# Nanobody variants against a clostridial Immunity protein 63 domain

The target was an Immunity protein 63 domain-containing protein from Clostridia.

Target sequence: MQRNKSNEIARDIIRTAKETFNEKINNITLFNLTDEPYKMFSIKCTIYNYFVLVFNYDRGHFGCNIVCGDDAIALPNDREWDNDCDFAAFWKNVDEQIRLRIPDKYLQAYGWL

Starting nanobody, numbered sequentially along the chain: EVQLVESGGGLVQPGGSLTLSCAASGFAVKNNLIAWYRQAPGKKRELVAGIYVLGDIKYMDSVKGRFTISRDNAKNSVYLQMNSLRAEDTAVYYCATLRNRVRGGSRGIYELWGQGTLVTVSS

Here is the predicted structure of the unmutated complex.
Amino acid sequence: MQRNKSNEIARDIIRTAKETFNEKINNITLFNLTDEPYKMFSIKCTIYNYFVLVFNYDRGHFGCNIVCGDDAIALPNDREWDNDCDFAAFWKNVDEQIRLRIPDKYLQAYGWL
Amino acid sequence: EVQLVESGGGLVQPGGSLTLSCAASGFAVKNNLIAWYRQAPGKKRELVAGIYVLGDIKYMDSVKGRFTISRDNAKNSVYLQMNSLRAEDTAVYYCATLRNRVRGGSRGIYELWGQGTLVTVSS
């Protein structure tokens, strides 16, 4: 059962993303935010200056996709039901999945490896 | 079906004012980022002003103090009030937002743009 307003959940997920990624995340944009009929929102961001991600929250389910043109590639970062979810752990998992998909030479060039 | 429609462009003297309107259909402006972009001939499209879901407003440096973005939820519209217009403000102005795109089991995004409205600032 979700008690928080969608904007409160969105602020928390954005805060934990910034704490996890620091300078590696930018262009964070919240959109499609609503509490009616269900709590839903999306967040677009750029990570490692390499991928555009979209985070989607829908009725307590959430996860990230890599944006590829008009399509999206789902990351295996399963969704949790609850406001009490550890978003920091979620973003840590997203970071692991993203790094697997970025060439090591690129990460080394930016001092991120 | 979703769309954005700009209106309010026209010919105006330097120092004059115009109000641009961006009317949304098929979604609520209060729940979304709405931004104004402009494109002058031979130049890249550039962000002019944006009004964000959580209330933040951003302006490009050259329009701060002259342009004001606002939202009217009852009319489902976003406005750009342009004062103290200069020749360099001549451009086609577009409003735009982000939308989800559902395809198979994945959710992507796309940009939804209006057709644009021409603003000409000339003596």
């Amino acid at each position: 059962m979700q008690r928080n307003k969608s904007n409160e959940i969105a602020r928390d997920i954005i805060r934990t993303a910034k704490e996890t990624f620091n300078e590696k995340i930018n262009n964070i944009t919240l959109f499609n935010l609503t509490d009616e009929p269900y709590k839903m929102f999306s967040i677009k961001c750029t990570i490692y200056n390499y991928f555009v991600l979209v985070f989607n929250y829908d009725r307590g389910h959430f996860g990230c996709n890599i944006v590829c043109g008009d399509d999206a590639i789902a990351l295996p970062n399963d969704r949790e039901w609850d406001n009490d979810c550890d978003f920091a752990a979620f973003w840590k998992n997203v970071d692991e999945q993203i790094r697997l998909r970025i060439p090591d030479k690129y990460l080394q060039a930016y001092g991120w490896l | 079906e979703v769309q954005l429609v700009e209106s309010g462009g026209g010919l105006v003297q330097p120092g004059g004012s115009l109000t641009l309107s961006c009317a949304a259909s098929g979604f609520a402006v209060k729940n979304n980022l709405i931004a104004w972009y402009r494109q002058a001939p031979g130049k890249k499209r550039e962000l002019v002003a944006g009004i964000y879901v959580l209330g933040d407003i951003k302006y490009m440096d050259s329009v701060k103090g002259r342009f004001t973005i606002s939202r009217d939820n009852a009319k489902n519209s976003v406005y750009l009030q342009m004062n103290s217009l200069r020749a360099e403000d001549t451009a086609v102005y577009y409003c735009a937002t982000l939308r989800n795109r559902v395809r198979g089991g994945s959710r992507g995004i796309y940009e939804l743009w209006g057709q644009g409205t021409l603003v000409t600032v000339s003596s």

All structures and binding outcomes here were computed rather than measured.

## CDR3 and CDR2 against the target's strands

The first design changed N to S at position 100, R to K at 107 and G to A at 108, all in CDR3. N100 had hydrogen-bonded to target N32 and S42, and G108 had grazed target A72. R107 had lain against target N56, with a salt bridge to D58 and a backbone hydrogen bond to N65. On a quick pass, the mutations seemed to hurt predicted binding. No reliable pose emerged, but the shorter serine and lysine may have fallen short of their polar partners.

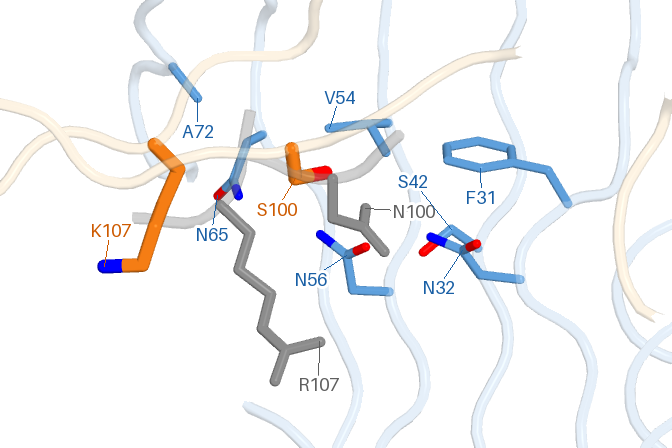
R to K at 107 and N to S at 100, overlaid on the parent's pose, with old side chains gray, new ones orange and target residues, including N32, S42 and N56, blue. These views use one predicted model apiece and draw its polar contacts as dashes; the text counts only contacts that most of the models share.

Again from the start, the next design changed Y to M at position 52, L to F at 98 and R to Q at 107. Y52 had brushed target T29, L98 had rested on target T29, F31 and K44, and R107 had paired with target D58. Predicted recognition was poorer than in the parent. The complex was uncertain, though lost charge at 107 or crowding at 98 would be plausible causes.

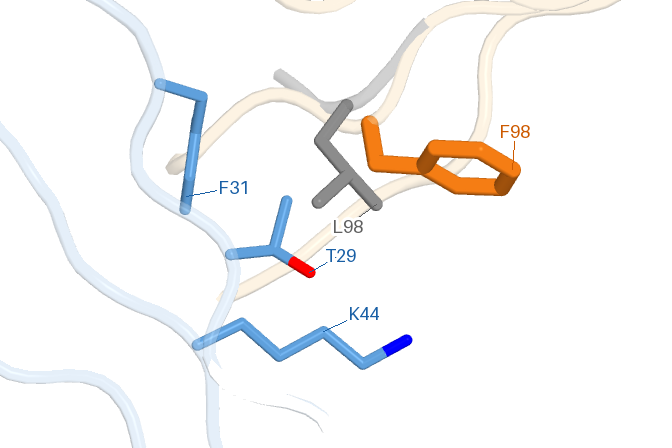
L to F at 98, placed on the parent's pose beside target T29, F31 and K44.

V to Q at position 53 came with R to Y at 99. The CDR2 valine had sat against target L30 and L33, and the arginine had hydrogen-bonded to target N32. Modelled binding dropped, and the starting design remained the parent. With no dependable geometry, I could only suspect that a polar amide suited two leucines poorly, or that the hydrogen bond was missed.

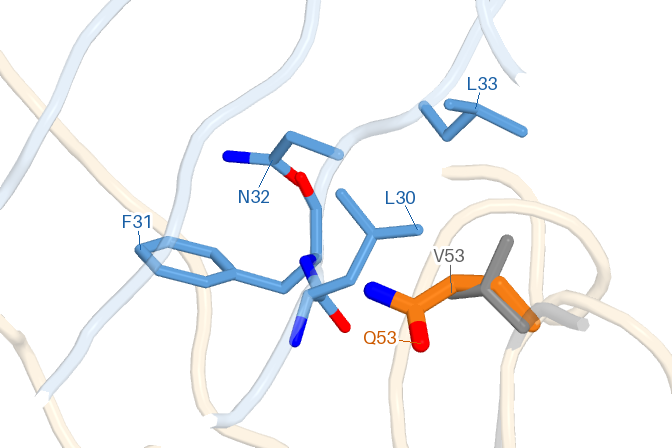
V to Q at 53, superimposed on the parent's pose near target L30, F31, N32 and L33.

Another design changed N to T at position 100, S to Q at 106 and I to V at 109. N100 had bonded to target N32 and S42, S106 had skimmed target A72, and I109 had covered target F31, K44, V54 and V67. This mutant looked like an improvement in the predictions and became the parent.

T100 kept the bond to target N32 and added packing against F31, while Q106 reached target A72 and A74. V109 held only target F31 and V67, and binder R101 stopped packing against target D70, though their salt bridge survived. The new contacts along the strands may have outweighed those losses, but no single mutation could be credited.

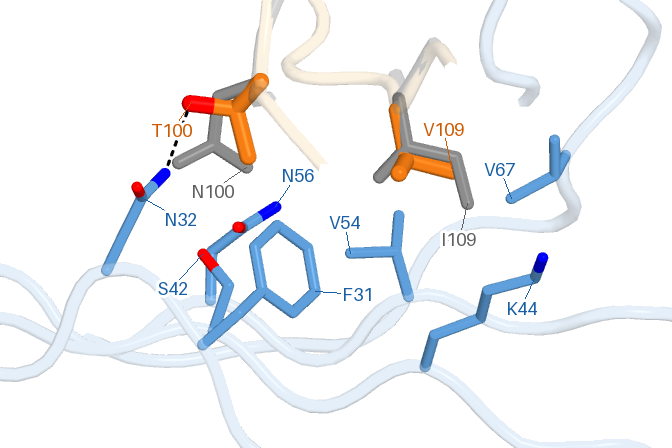
I to V at 109 and N to T at 100, with target F31, N32, S42 and V67.

## CDR1 and the CDR3 contact surface

N to R at position 32 was paired with T to N at 100. Binder N32 had hydrogen-bonded to the backbone of target N32, and T100 had touched target F31 and N32. This binder was predicted to bind far more weakly than the parent, and had no trustworthy pose. Since the starting interface had accommodated N100, I leaned toward blaming the long arginine, a poor substitute for a compact amide next to backbone.

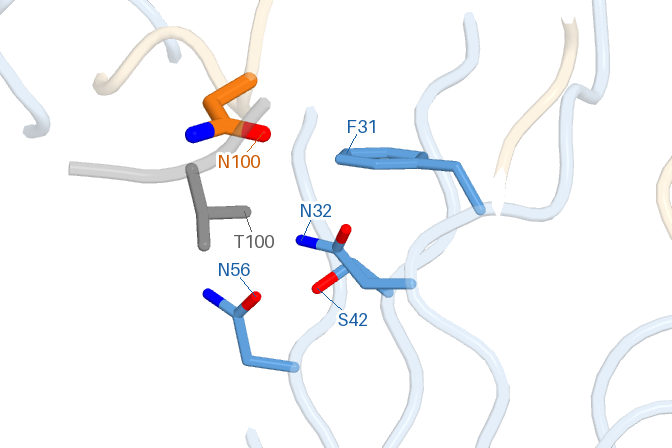
T to N at 100, laid over the parent's pose with target F31, N32, S42 and N56.

Next came Q to H at position 106, G to W at 108 and V to M at 109. Q106 had lain on target A72 and A74, G108 had just reached target V54 and A72, and V109 had met target F31 and V67. The binder was expected to bind much less avidly than the parent. Its placement was unresolved, but an indole may simply not have fitted where glycine had been.

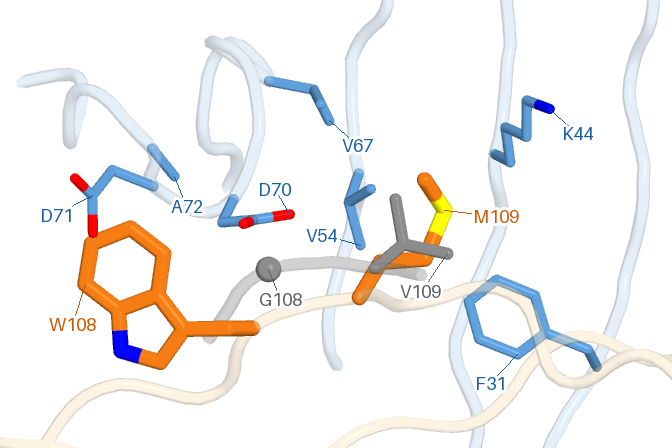
V to M at 109 and G to W at 108, with target F31, V54, V67 and A72.

N to E at position 32 and Q to D at 106 replaced, respectively, the partner of the target N32 backbone and the cover over target A72 and A74. The pair seemed to hurt computed binding badly, leaving no convincing pose. Glutamate's side chain cannot donate a hydrogen bond as asparagine's does, and added negative charge probably suited a site bearing D58, D70 and D71 poorly.

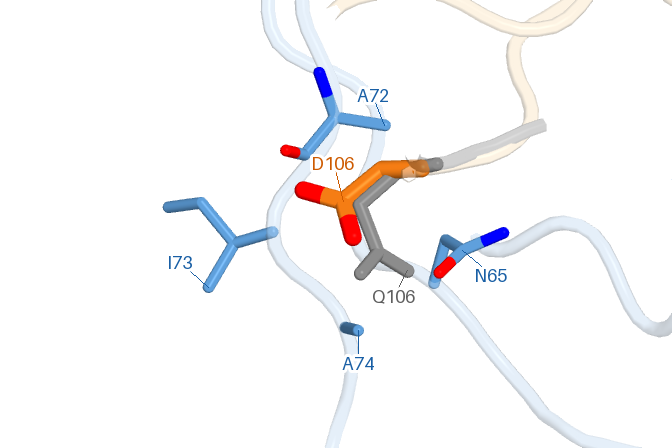
Q to D at 106, beside target N65, A72, I73 and A74.

The following design changed L to Y at position 33, L to A at 98 and T to L at 100. Both leucines had touched target T29, with L98 also on F31 and K44, while T100 had met target F31 and bonded to N32. Predicted recognition was far poorer than in the parent. No contacts could be assigned, but alanine would shrink the cover over target F31, and leucine would forfeit threonine's hydroxyl.

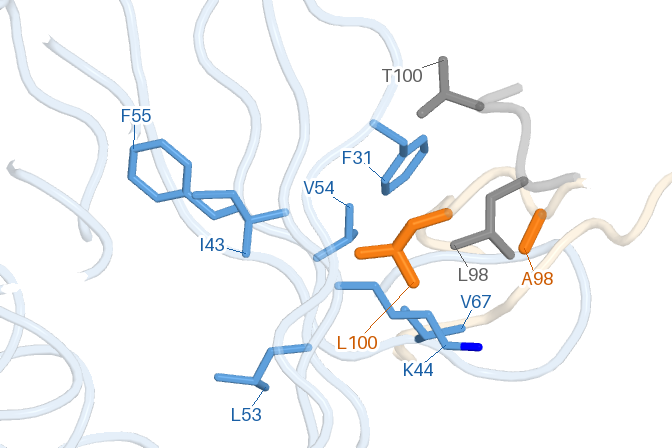
L to A at 98 and T to L at 100, set on the parent's pose near target F31, K44 and V54.

Q to S at position 106 was combined with G to R at 108. The glutamine had spanned target A72 and A74, and the glycine had lightly touched target V54 and A72. Modelled binding fell sharply, with no settled pose. Serine had been accommodated at 106 in the start, so bulk at 108 seemed the likelier problem.

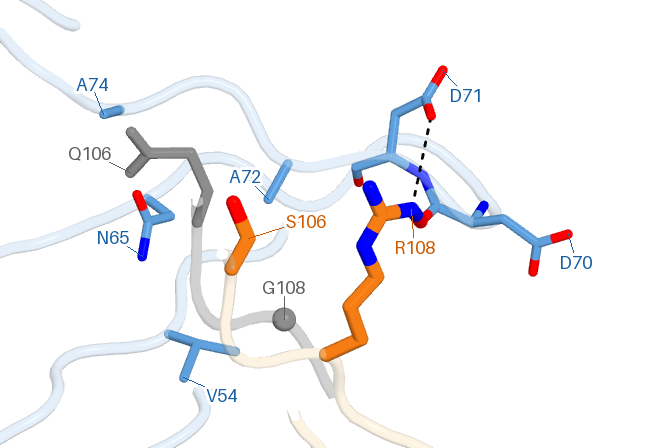
G to R at 108 and Q to S at 106, with target V54, A72 and A74.

## The target's aspartates and hydrophobic patches

One design changed N to F at position 31, R to K at 101 and R to H at 103. N31 had made backbone-to-backbone hydrogen bonds with target N32 and L33 and leaned on the latter. Both arginines had formed salt bridges with target D70. Honestly, the prediction looked like a long step backward. Without a credible complex the cause stayed open, although a mostly neutral histidine would sustain a salt bridge poorly.

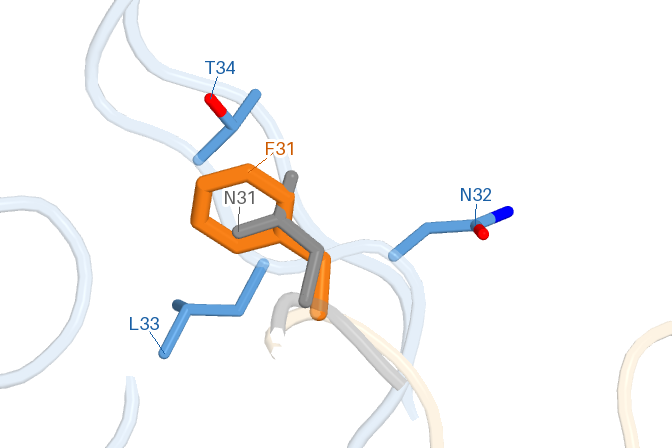
N to F at 31, overlaid on the parent's pose beside target N32, L33 and T34.

Then came L to F at position 54, R to P at 107 and V to L at 109. L54 had rested against target R11 and L30, and V109 against target F31 and V67. R107 had paired with target D58 and made backbone hydrogen bonds to N56 and N65. Computed binding was much weaker than the parent's. The pose was indeterminate, but proline, lacking both the charge and a backbone NH, was a natural suspect.

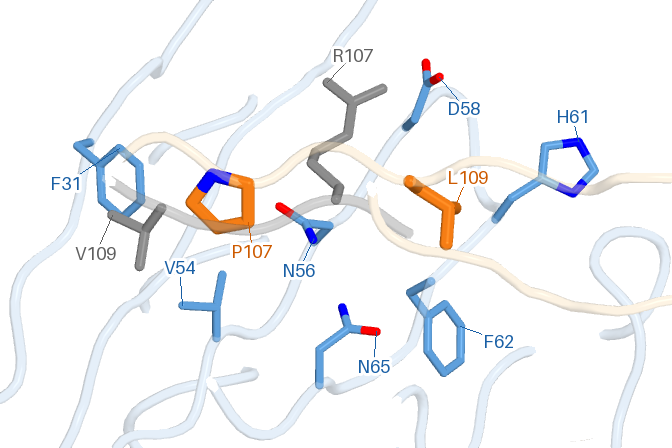
R to P at 107 and V to L at 109, with target F31, N56, D58 and N65.

V to A at position 53 and R to L at 107 altered the valine on target L30 and L33 and the arginine on target N56, D58 and N65. This binder was expected to hold the target far less avidly than the parent. It could not be placed with confidence. Reduced hydrophobic contact and a missing salt bridge could both have contributed.

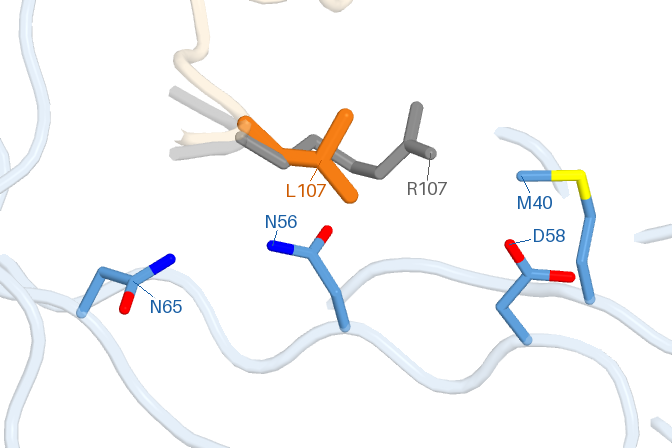
R to L at 107, placed on the parent's pose among target M40, N56, D58 and N65.

T to Q at position 100 accompanied V to F at 109. Both old residues had touched target F31, with T100 also bonding to target N32 and V109 reaching target V67. The pair seemed to help predicted binding, and this design became the parent.

F109 spread across target F31, K44, V52, V54 and V67, whereas Q100 only brushed its neighbors. Binder R101 and R107 gained packing against target D70 and D58 respectively, though R107 also neared the like-charged target R59. Binder R99 lost its bond to target N32, and Q106 lost target A74. Fuller coverage of the largely hydrophobic patch may have paid for this, but the ring was never tested alone.

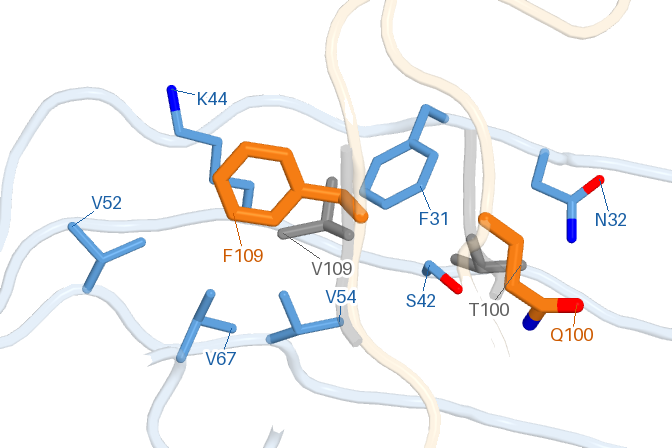
V to F at 109 and T to Q at 100, with target F31, N32, K44, V52, V54 and V67.

On that parent, a design changed L to R at position 54 and R to K at both 101 and 107. L54 had contacted target R11 and L30, while the arginines had paired with target D70 and D58. Modelled recognition was much poorer, with no clear pose. Arginine at 54 may have been repelled by target R11, and lysine keeps the charge without arginine's flat, multiply hydrogen-bonding head.

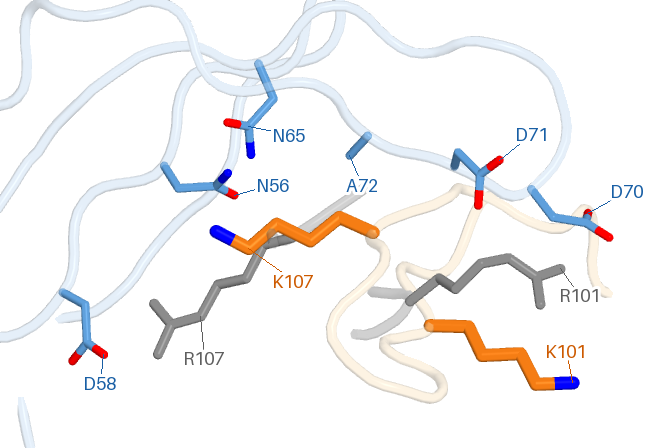
R to K at 107 and 101, superimposed on the parent's pose near target N56, D58, D70 and D71.

## Around target T29, F31 and A72

Q to S at position 106 was tried with F to V at 109. Q106 had touched target A72, and F109 had covered target F31, K44, V52, V54 and V67. Predicted binding dropped steeply, and no reliable complex emerged. Each replacement had been accommodated in an earlier parent, so the cost may have come from trimming both in this background.

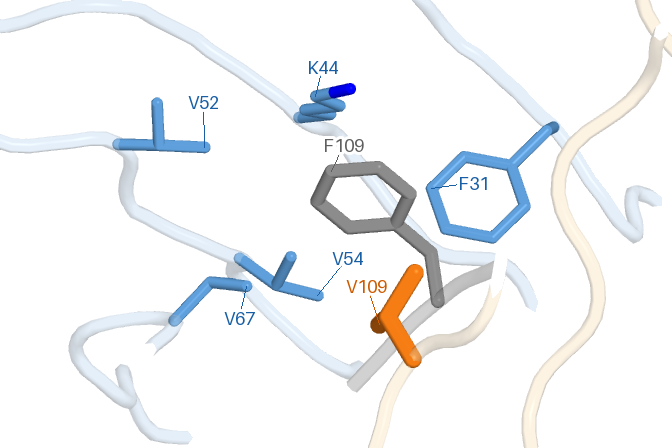
F to V at 109, with target F31, K44, V52, V54 and V67.

R to G at position 103 was also combined with F to V at 109. R103 had formed salt bridges with target D70 and D71, while F109 had occupied the patch around target F31. The mutant looked like a large step backward in the calculation. Its contacts were unknown, but glycine would remove those charge pairs and might loosen CDR3.

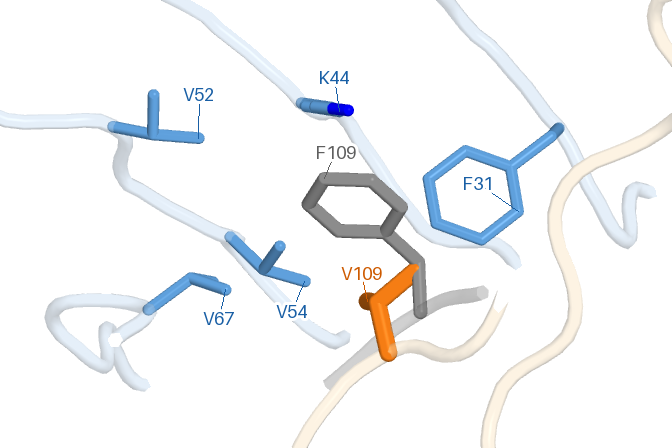
F to V at 109, facing target F31, K44 and valines 52, 54 and 67.

Another design changed N to T at position 32 and Q to N at 100. Binder N32 had bonded to the target N32 backbone, and Q100 had only grazed target F31, N32, S42 and N56. This binder was predicted to bind far more weakly than the parent. No firm pose was available. I suspected the lost bond to the backbone, although position 32 was never changed alone.

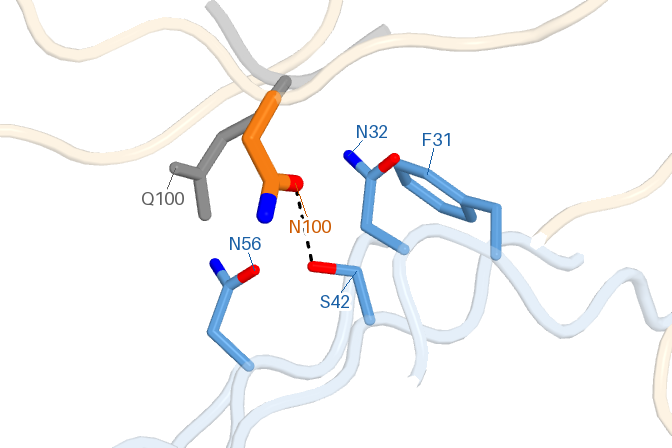
Q to N at 100, beside target F31, N32, S42 and N56.

Y to H at position 52 came with G to L at 108. In this parent Y52 had rested on target T29, and G108 had skimmed target V54, V67 and A72. Binding was expected to be much less avid than the parent's. The geometry was again uncertain, but a side chain at 108 may have crowded the strands or disfavored a backbone shape that glycine allowed.

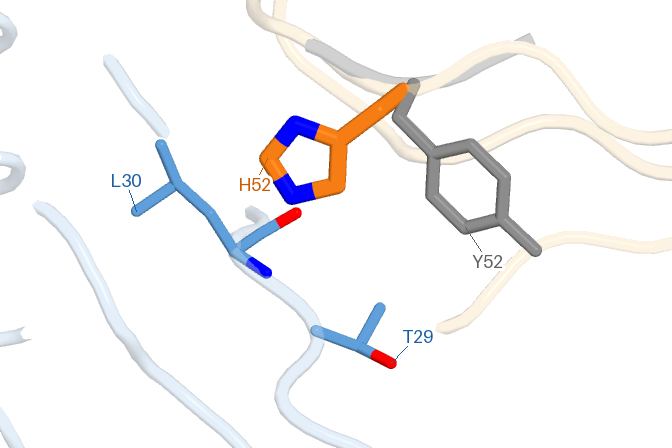
Y to H at 52, laid over the parent's pose near target T29 and L30.

L to P at position 33 was paired with F to V at 109. Binder L33 had touched target T29, and F109 had lain across target F31, K44, V52, V54 and V67. The pair seemed to help predicted binding greatly, and both mutations were kept.

P33 contacted target F31 as well as T29, V109 retained all the ring's partners except target V52, and binder E111 gained a salt bridge to target K44. Proline may have stiffened CDR1 in a shape that seated well on the strand. The same valine had appeared in two much weaker variants of this parent, which pointed toward proline or the combination without separating them.

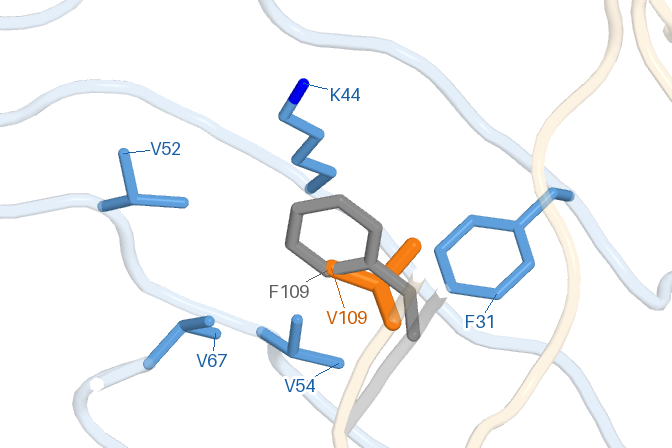
F to V at 109, against target F31, K44, V52, V54 and V67.

## What the target wants from a binder

That last design was the best overall, with predicted binding far better than the start's. It differed by L to P at position 33, N to Q at 100, S to Q at 106 and I to V at 109.

Final sequence: EVQLVESGGGLVQPGGSLTLSCAASGFAVKNNPIAWYRQAPGKKRELVAGIYVLGDIKYMDSVKGRFTISRDNAKNSVYLQMNSLRAEDTAVYYCATLRQRVRGGQRGVYELWGQGTLVTVSS

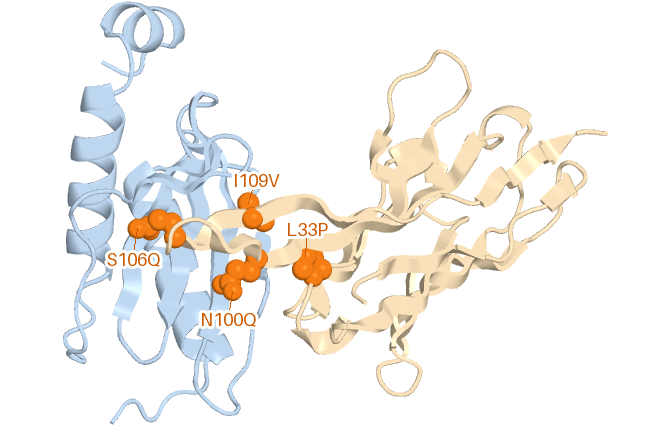
The whole final complex, with the target pale blue, the binder pale orange and side chains that differ from the start as orange spheres.

The predictions favored nonpolar cover over the target's strands, with binder P33 and L98 on target T29 and F31, Y52 on target T29, and V53 and L54 around target L30. Position 109 took valine or phenylalanine over target F31 and V67, depending on the accompanying mutations. Q106 lay against target A72, while position 100 accommodated several neutral polar residues.

Around this core they favored binder N31 and N32 hydrogen-bonding to the target's loop backbone, arginines at 101, 103 and 107 facing target D70, D71 and D58, and E111 opposite target K44.

They disfavored every design that replaced binder N32, G108 or one of those three arginines, or altered V53, L54 or L98. Because mutations always came in groups, these preferences were inferred from combinations and were best supported where the pattern recurred, at binder positions 32, 107 and 108.